Student: Which surface of the bacterial phosphocarrier protein HPr does this nanobody cover?
The target: MATIQTTIEIKEGDGLHARPASELAALAKTFKSDITLGFASKEANARSIISMLALGLKKGSVINLKADGEDSEEAIQEVIKFFENIH
The starting nanobody: QVQLQESGGGLVQTGGSLRLSCKASGRTSGTFDMAWSRQAPGKQREFVASIDLGSGNTYYSGSVKGRFTVSRDNAKETVYLQMNDLKPEDSAVYYCAAVQYVDLPSPPVPTIYWGRGTQVTVSS

Structure prediction before any mutation:
């Protein structure tokens, strides 16, 4: 299937620290698509907790989400929901 | 707690290869990810590569993809970084990291442990 990209703003919480990063990694592992987070000229694979922590995401960060694979539409929507429910 | 010891760094010419090792000792149970990061003078530490110890899946930064390979030795709890086609931009201190669940608090929160690093210098 195709590559889908969108941008989101992190509106709530203290950003993507260790606990939410591990939860996002677990979610990302349920999809066949590769999910990439982009911020400040850096990228992270959502299955890698350490790569996501290296992005330094905070409340107010605007990130690029990319999903590439056959379930990319569902993957993007579930990741958007994850960030909407972060605290 | 887990202790991480990097080795294998050194001086190498552009285009050369090095293989880094990271040996985990102490409390190694509960480790589920291991990774390499690097820090050059005056720059922020950046992600290089990681491996999911359960599945064996590997992940790379764009700057090293195709040149570096992360792997593991499950019998010895050692992770390796094979670095090929090295460039001066790859010069840095390379740090090993491990992610573990510790039993406190409940539910467990993942904790990240860092090694002390090994220097890689790539000359022109």
């Amino acid at each position: 299937m195709a590559t889908i990209q969108t941008t989101i703003e992190i509106k709530e919480g203290d950003g993507l620290h260790a606990r939410p990063a591990s939860e996002l990694a677990a979610l990302a592992k349920t999809f066949k698509s590769d999910i990439t987070l982009g911020f400040a000229s850096k990228e992270a694979n959502a299955r890698s907790i350490i790569s996501m922590l290296a992005l330094g995401l905070k409340k107010g960060s605007v990130i690029n989400l990319k999903a590439d694979g056959e379930d990319s539409e569902e993957a993007i929507q579930e990741v958007i929901k994850f960030f909407e429910n972060i605290h | 707690q887990v202790q991480l010891q990097e080795s294998g760094g050194g001086l190498v010419q552009t285009g050369g290869s090095l293989r880094l090792s990271c040996k985990a000792s102490g409390r190694t149970s509960g480790t589920f990810d291991m990774a390499w990061s690097r820090q050059a003078p005056g720059k922020q530490r950046e992600f290089v590569a990681s491996i999911d110890l359960g599945s064996g899946n590997t992940y790379y930064s764009g700057s090293v993809k195709g040149r570096f390979t992360v792997s593991r030795d499950n019998a010895k709890e050692t992770v390796y970084l094979q670095m090929n086609d090295l460039k001066p931009e790859d010069s840095a201190v390379y740090y090993c990291a491990a992610v573990q669940y510790v039993d406190l608090p409940s539910p467990p929160v993942p904790t990240i442990y860092w090694g002390r690093g090994t220097q890689v210098t790539v000359s022109s």

Tutor: It covers HPr's helical residues Ala18, Arg19, Ser22, Lys29, Ile49, Ile50, Ser51 and Leu53, the loop residues Arg47 and Ser48, and nearby strands. Nanobody numbering here is sequential. All structures and outcomes are computed, and no experiment supports them.

Student: The first round puts histidine in place of the binder's Tyr59 and glycine in place of Val99. What happens?

Tutor: Predicted binding is weaker. Tyr59, in CDR2, lies against HPr's Asn45, Arg47 and Ser48; histidine gains a hydrogen bond to Asn45 but loses Arg47. In CDR3, glycine gives up most of valine's contact with the target's Ile50. Either loss could matter.

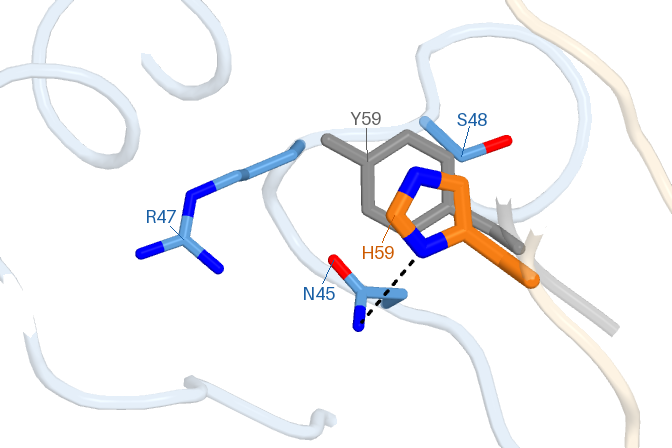
Histidine in place of Tyr59, with the old side chain gray, the new one orange and target residues Asn45, Arg47 and Ser48 blue. The close-ups each come from a single predicted structure, whose polar contacts are dashed; some don't hold up in repeat predictions, and the text doesn't count them.

Student: What about asparagine in place of Tyr59?

Tutor: Predicted affinity is much lower, and no reliable pose emerges. A small amide probably cannot cover the surface that the aromatic ring does.

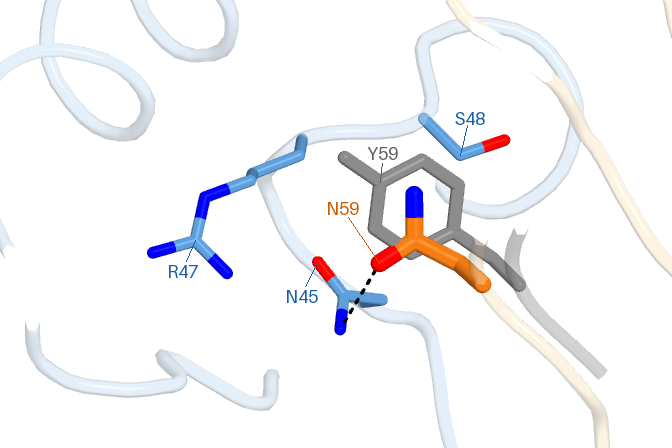
Asparagine in place of Tyr59, by target Asn45, Arg47 and Ser48.

Student: And arginine in place of Asn57?

Tutor: That design is predicted to bind more tightly and becomes the baseline. This CDR2 asparagine has no lasting contact, whereas arginine forms a salt bridge with HPr's Asp34 and rests against its Arg47. Those gains apparently outweigh having two positive charges close together.

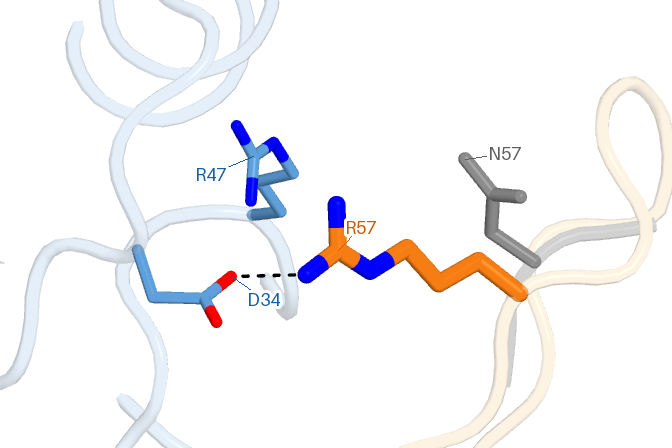
Arginine in place of Asn57, by target Asp34 and Arg47.

Student: Next come leucine in place of Asp33, aspartate in place of Arg57, threonine in place of Tyr59 and serine in place of Tyr101.

Tutor: The result is far inferior by the score, with no dependable pose. In the baseline, Asp33 of CDR1 grazes HPr's Arg47 and Ile49, and Tyr101 of CDR3 hydrogen-bonds to its Ser22. Both change, the ring at 59 goes, and aspartate at 57 might repel the target's Asp34. The blame cannot be divided.

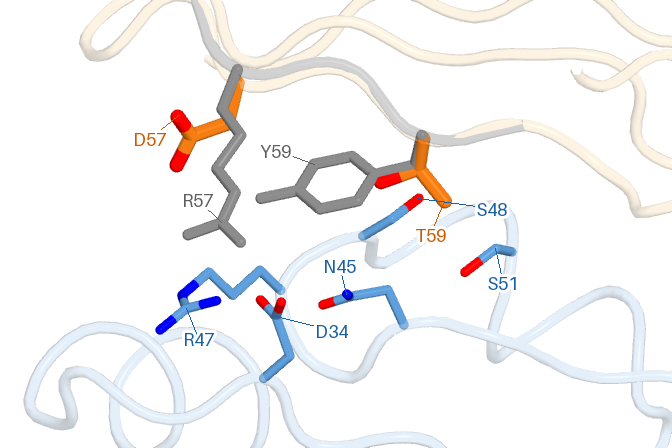
Threonine in place of Tyr59 and aspartate in place of Arg57, laid onto the baseline pose by target Asp34, Asn45, Arg47 and Ser48.

Student: Suppose we have tryptophan in place of Asp52, aspartate in place of Arg57, glutamate in place of Tyr59 and alanine in place of Tyr101?

Tutor: Predicted binding is much weaker, and the placement is uncertain. Asp52, in CDR2, pairs with HPr's Lys29, so this set removes that salt bridge as well as the one to its Asp34, along with both tyrosines.

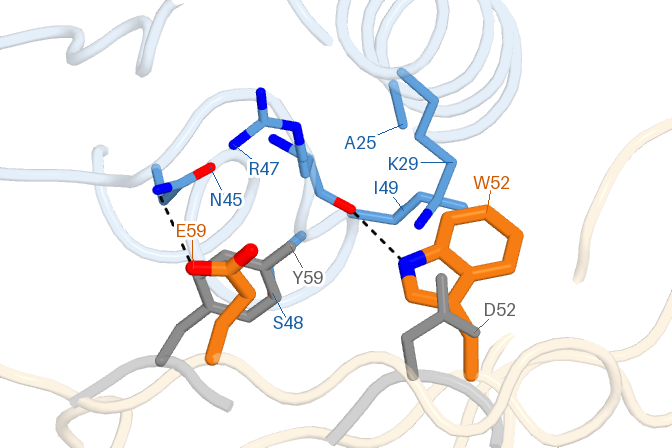
Glutamate in place of Tyr59 and tryptophan in place of Asp52, by target Lys29, Asn45, Arg47 and Ser48.

Student: How does CDR3 take lysine in place of Pro107 and tryptophan in place of Ile112?

Tutor: Predicted affinity falls a long way, without a trustworthy pose. Pro107 skims HPr's Arg19, which could repel lysine. Ile112 sits against the target's Leu53, where tryptophan may be too bulky.

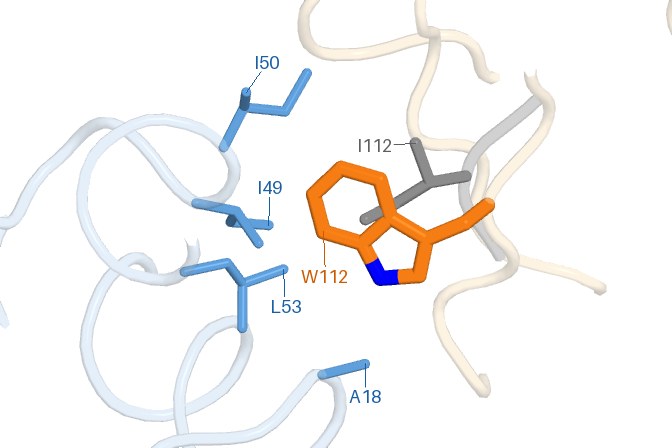
Tryptophan in place of Ile112, by target Ala18, Ile49, Ile50 and Leu53.

Student: And valine in place of Ile112?

Tutor: Predicted affinity is about the same, so the baseline stays. The shorter side chain only brushes HPr's Leu53, while the binder's Pro110 picks up contact with the target's Arg19.

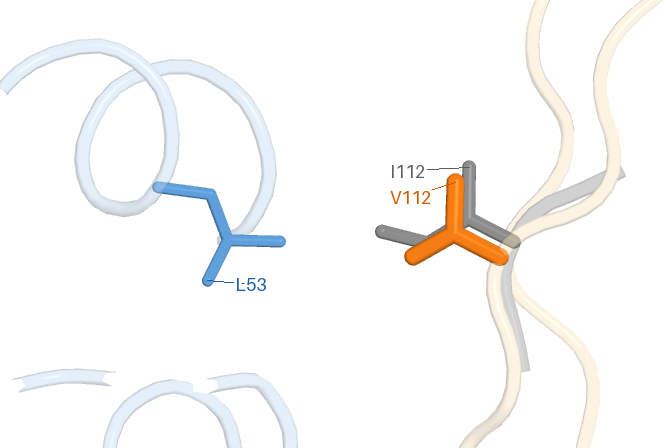
Valine in place of Ile112, by target Leu53.

Student: What about asparagine in place of Ile112?

Tutor: It is predicted to bind far more weakly and finds no convincing pose. Since valine is tolerated, polarity is a likelier problem than size: an amide is a poor partner for HPr's Leu53.

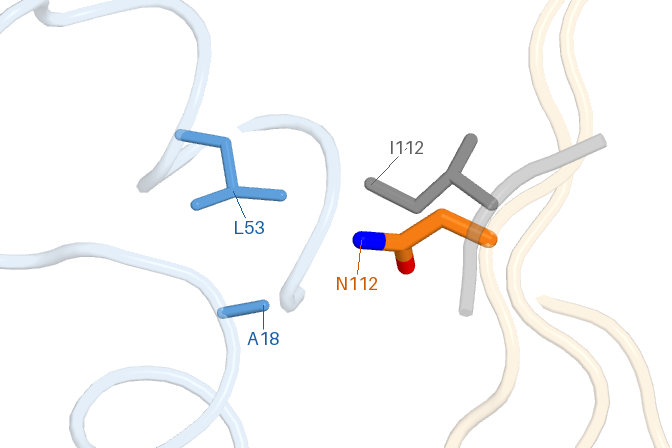
Asparagine in place of Ile112, by target Ala18 and Leu53.

Student: Does asparagine in place of Pro110 change anything?

Tutor: Predicted binding is much weaker, with the pose unresolved. Proline nestles against HPr's Ala18 and Ser22 and may also hold CDR3 in shape. Asparagine offers neither its nonpolar ring nor its rigidity.

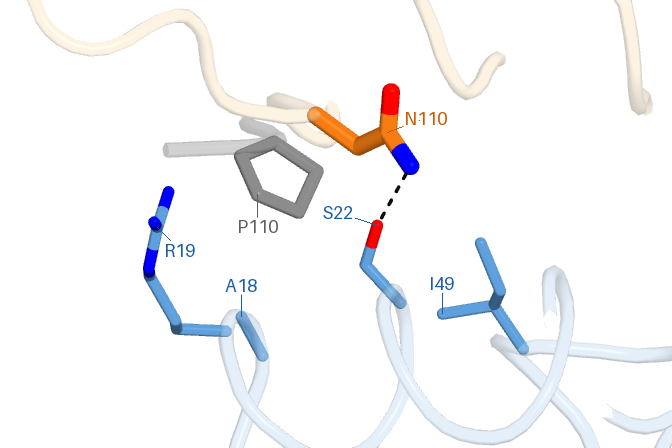
Asparagine in place of Pro110, by target Ala18, Arg19 and Ser22.

Student: How about tyrosine in place of Asp33?

Tutor: That is far inferior by the score, and no firm pose is found. Aspartate makes only glancing contact with HPr's Arg47 and Ile49, so little packing is at stake. The ring may not fit, or the negative charge may matter.

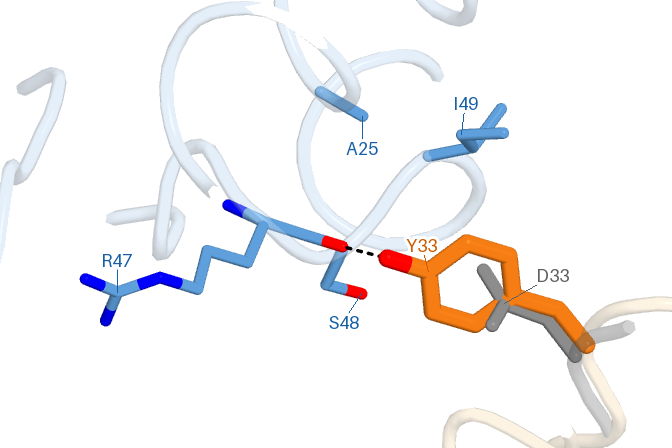
Tyrosine in place of Asp33, by target Arg47, Ser48 and Ile49.

Student: Now take isoleucine in place of Gly54 and lysine in place of Thr111.

Tutor: Predicted affinity is higher, and both replacements enter the baseline. Neither position, in CDR2 and CDR3 respectively, touches HPr consistently before or after, so the contacts do not explain the gain.

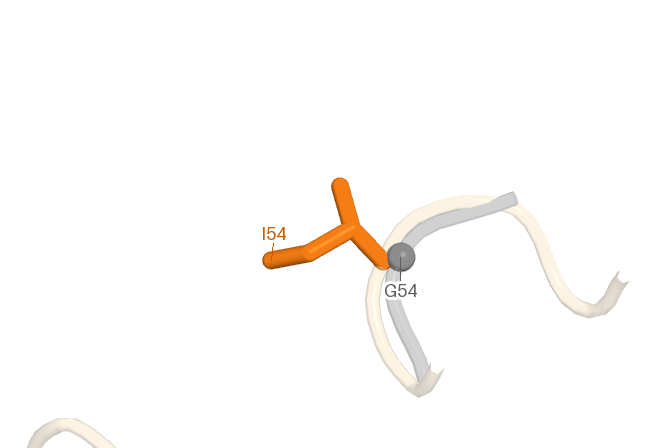
Isoleucine in place of Gly54, with no target residue close enough to draw.

Student: What does asparagine in place of Ser50 do?

Tutor: Predicted binding is essentially unchanged, and the serine stays. Both small polar side chains at this CDR2 position hydrogen-bond to HPr's Ser48.

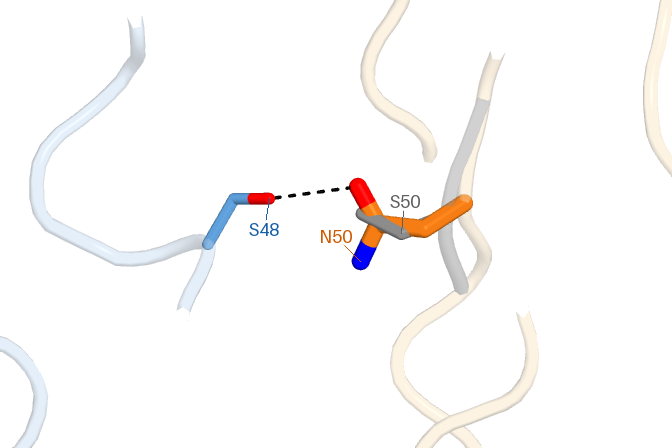
Asparagine in place of Ser50, by target Ser48.

Student: And aspartate in place of Pro110?

Tutor: The design is predicted to bind much more weakly. Aspartate trades proline's packing against HPr's Ala18 and Ser22 for a hydrogen bond to Ser22, and the binder's Ile112 now meets Ala18. Together with the asparagine result, this suggests that a polar group cannot make up for the ring.

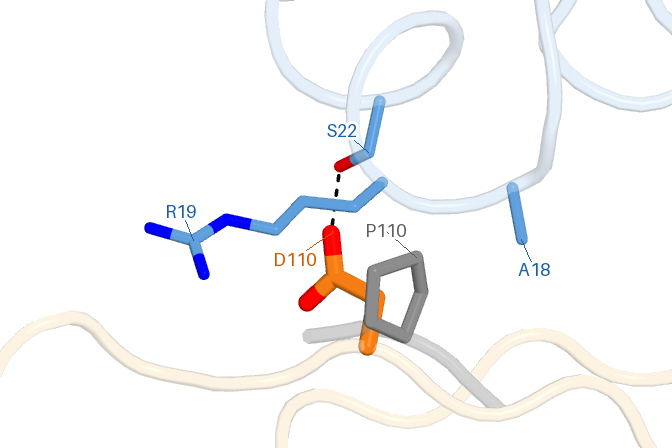
Aspartate in place of Pro110, by target Ala18, Arg19 and Ser22.

Student: What follows from histidine in place of Tyr59 with glycine in place of Ala97?

Tutor: Predicted affinity is far lower. Histidine keeps tyrosine's contacts with HPr's Asn45, Arg47 and Ser48 and adds a hydrogen bond to Asn45. Position 97, at the base of CDR3, only grazes the target's Ile50 either way, and the binder's Trp114 gains contact there. The contacts leave the drop unexplained; glycine might loosen the loop, but histidine is never tested alone.

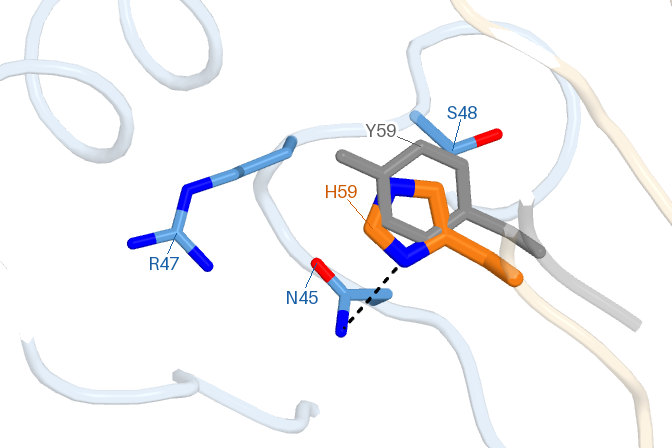
Histidine in place of Tyr59, by target Asn45, Arg47 and Ser48.

Student: Consider isoleucine in place of Thr31, glutamate in place of Asp33, threonine in place of Tyr101 and valine in place of Ile112.

Tutor: This combination is superior by the score and is carried forward. Where aspartate just reaches HPr's Ile49, the longer glutamate hydrogen-bonds to its Ser48 and to the backbone of Ile49 and Ile50, packing along that stretch. The binder's Ala97 also settles against Ile50. Position 31 stays clear of the target, Thr101 loses a faint contact with Ser22, and Val112 eases off Ile50 and Leu53. Glutamate is a plausible cause, since a carboxylate suits exposed backbone amides, but no variant isolates it.

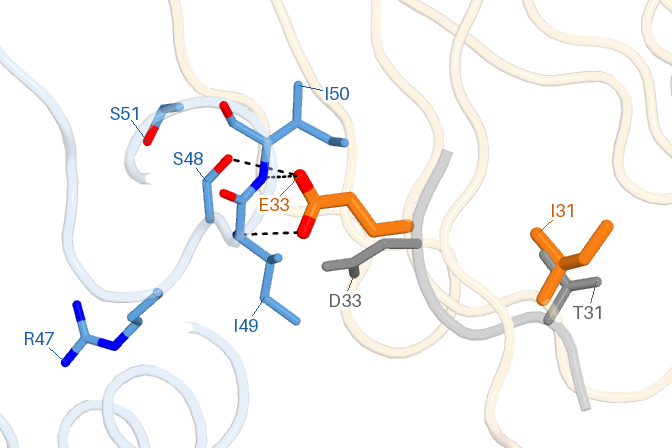
Glutamate in place of Asp33 and isoleucine in place of Thr31, by target Ser48, Ile49 and Ile50.

Student: And proline in place of Phe32, isoleucine in place of Val102, arginine in place of Leu104 and glutamate in place of Pro107?

Tutor: Predicted affinity is about level, so the baseline holds. Glu107 forms a salt bridge with HPr's Arg19, and the binder's Pro110 shifts its packing from Ser22 to Arg19. However, position 32 in CDR1 loses the target's Ile49, and Ala97 loses Ile50. Positions 102 and 104 remain out of contact. Gains and losses may cancel.

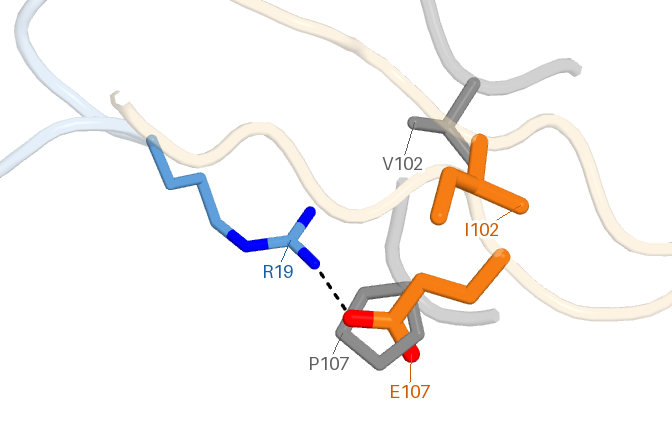
Glutamate in place of Pro107 and isoleucine in place of Val102, with target Arg19.

Student: Which design comes out best?

Tutor: The one carrying Ile31, Glu33, Ile54, Arg57, Thr101, Lys111 and Val112. It is predicted to bind far more tightly than the start, with a confidently modelled interface.
Its sequence: QVQLQESGGGLVQTGGSLRLSCKASGRTSGIFEMAWSRQAPGKQREFVASIDLISGRTYYSGSVKGRFTVSRDNAKETVYLQMNDLKPEDSAVYYCAAVQTVDLPSPPVPKVYWGRGTQVTVSS

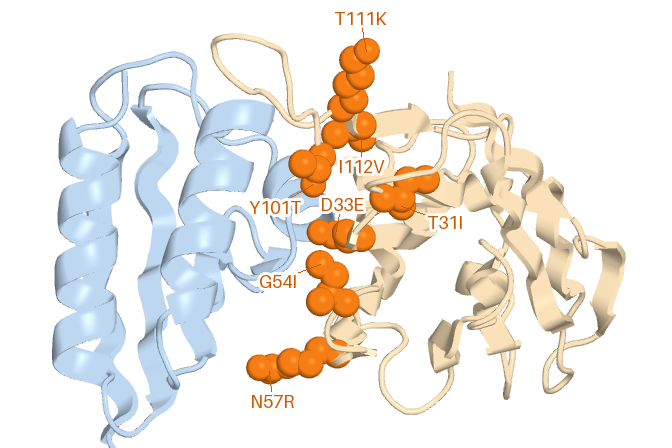
The final complex, with HPr pale blue, the nanobody pale orange and the changed side chains as orange spheres.

Student: So what does HPr want from a binder?

Tutor: The predictions favor nonpolar cover for the target's Ile49 and Ile50, supplied here by the binder's Phe32, Ala35, framework Phe47, Ala97 and Val99. HPr's Ser48 takes hydrogen bonds from serine or asparagine at 50 and from glutamate at 33, which also reaches the neighboring backbone. Around that center, they favor Asp52 opposite the target's Lys29, Arg57 opposite its Asp34, Tyr59 across its Asn45, Arg47 and Ser48, proline at 110 by its Ser22, and isoleucine or valine at 112 by its Leu53.

They disfavor tyrosine at 33, asparagine at 59 or 112, and asparagine or aspartate at 110. Aspartate at 57, glycine at 97 or 99, and tryptophan at 112 also look risky, though each appears only alongside other replacements.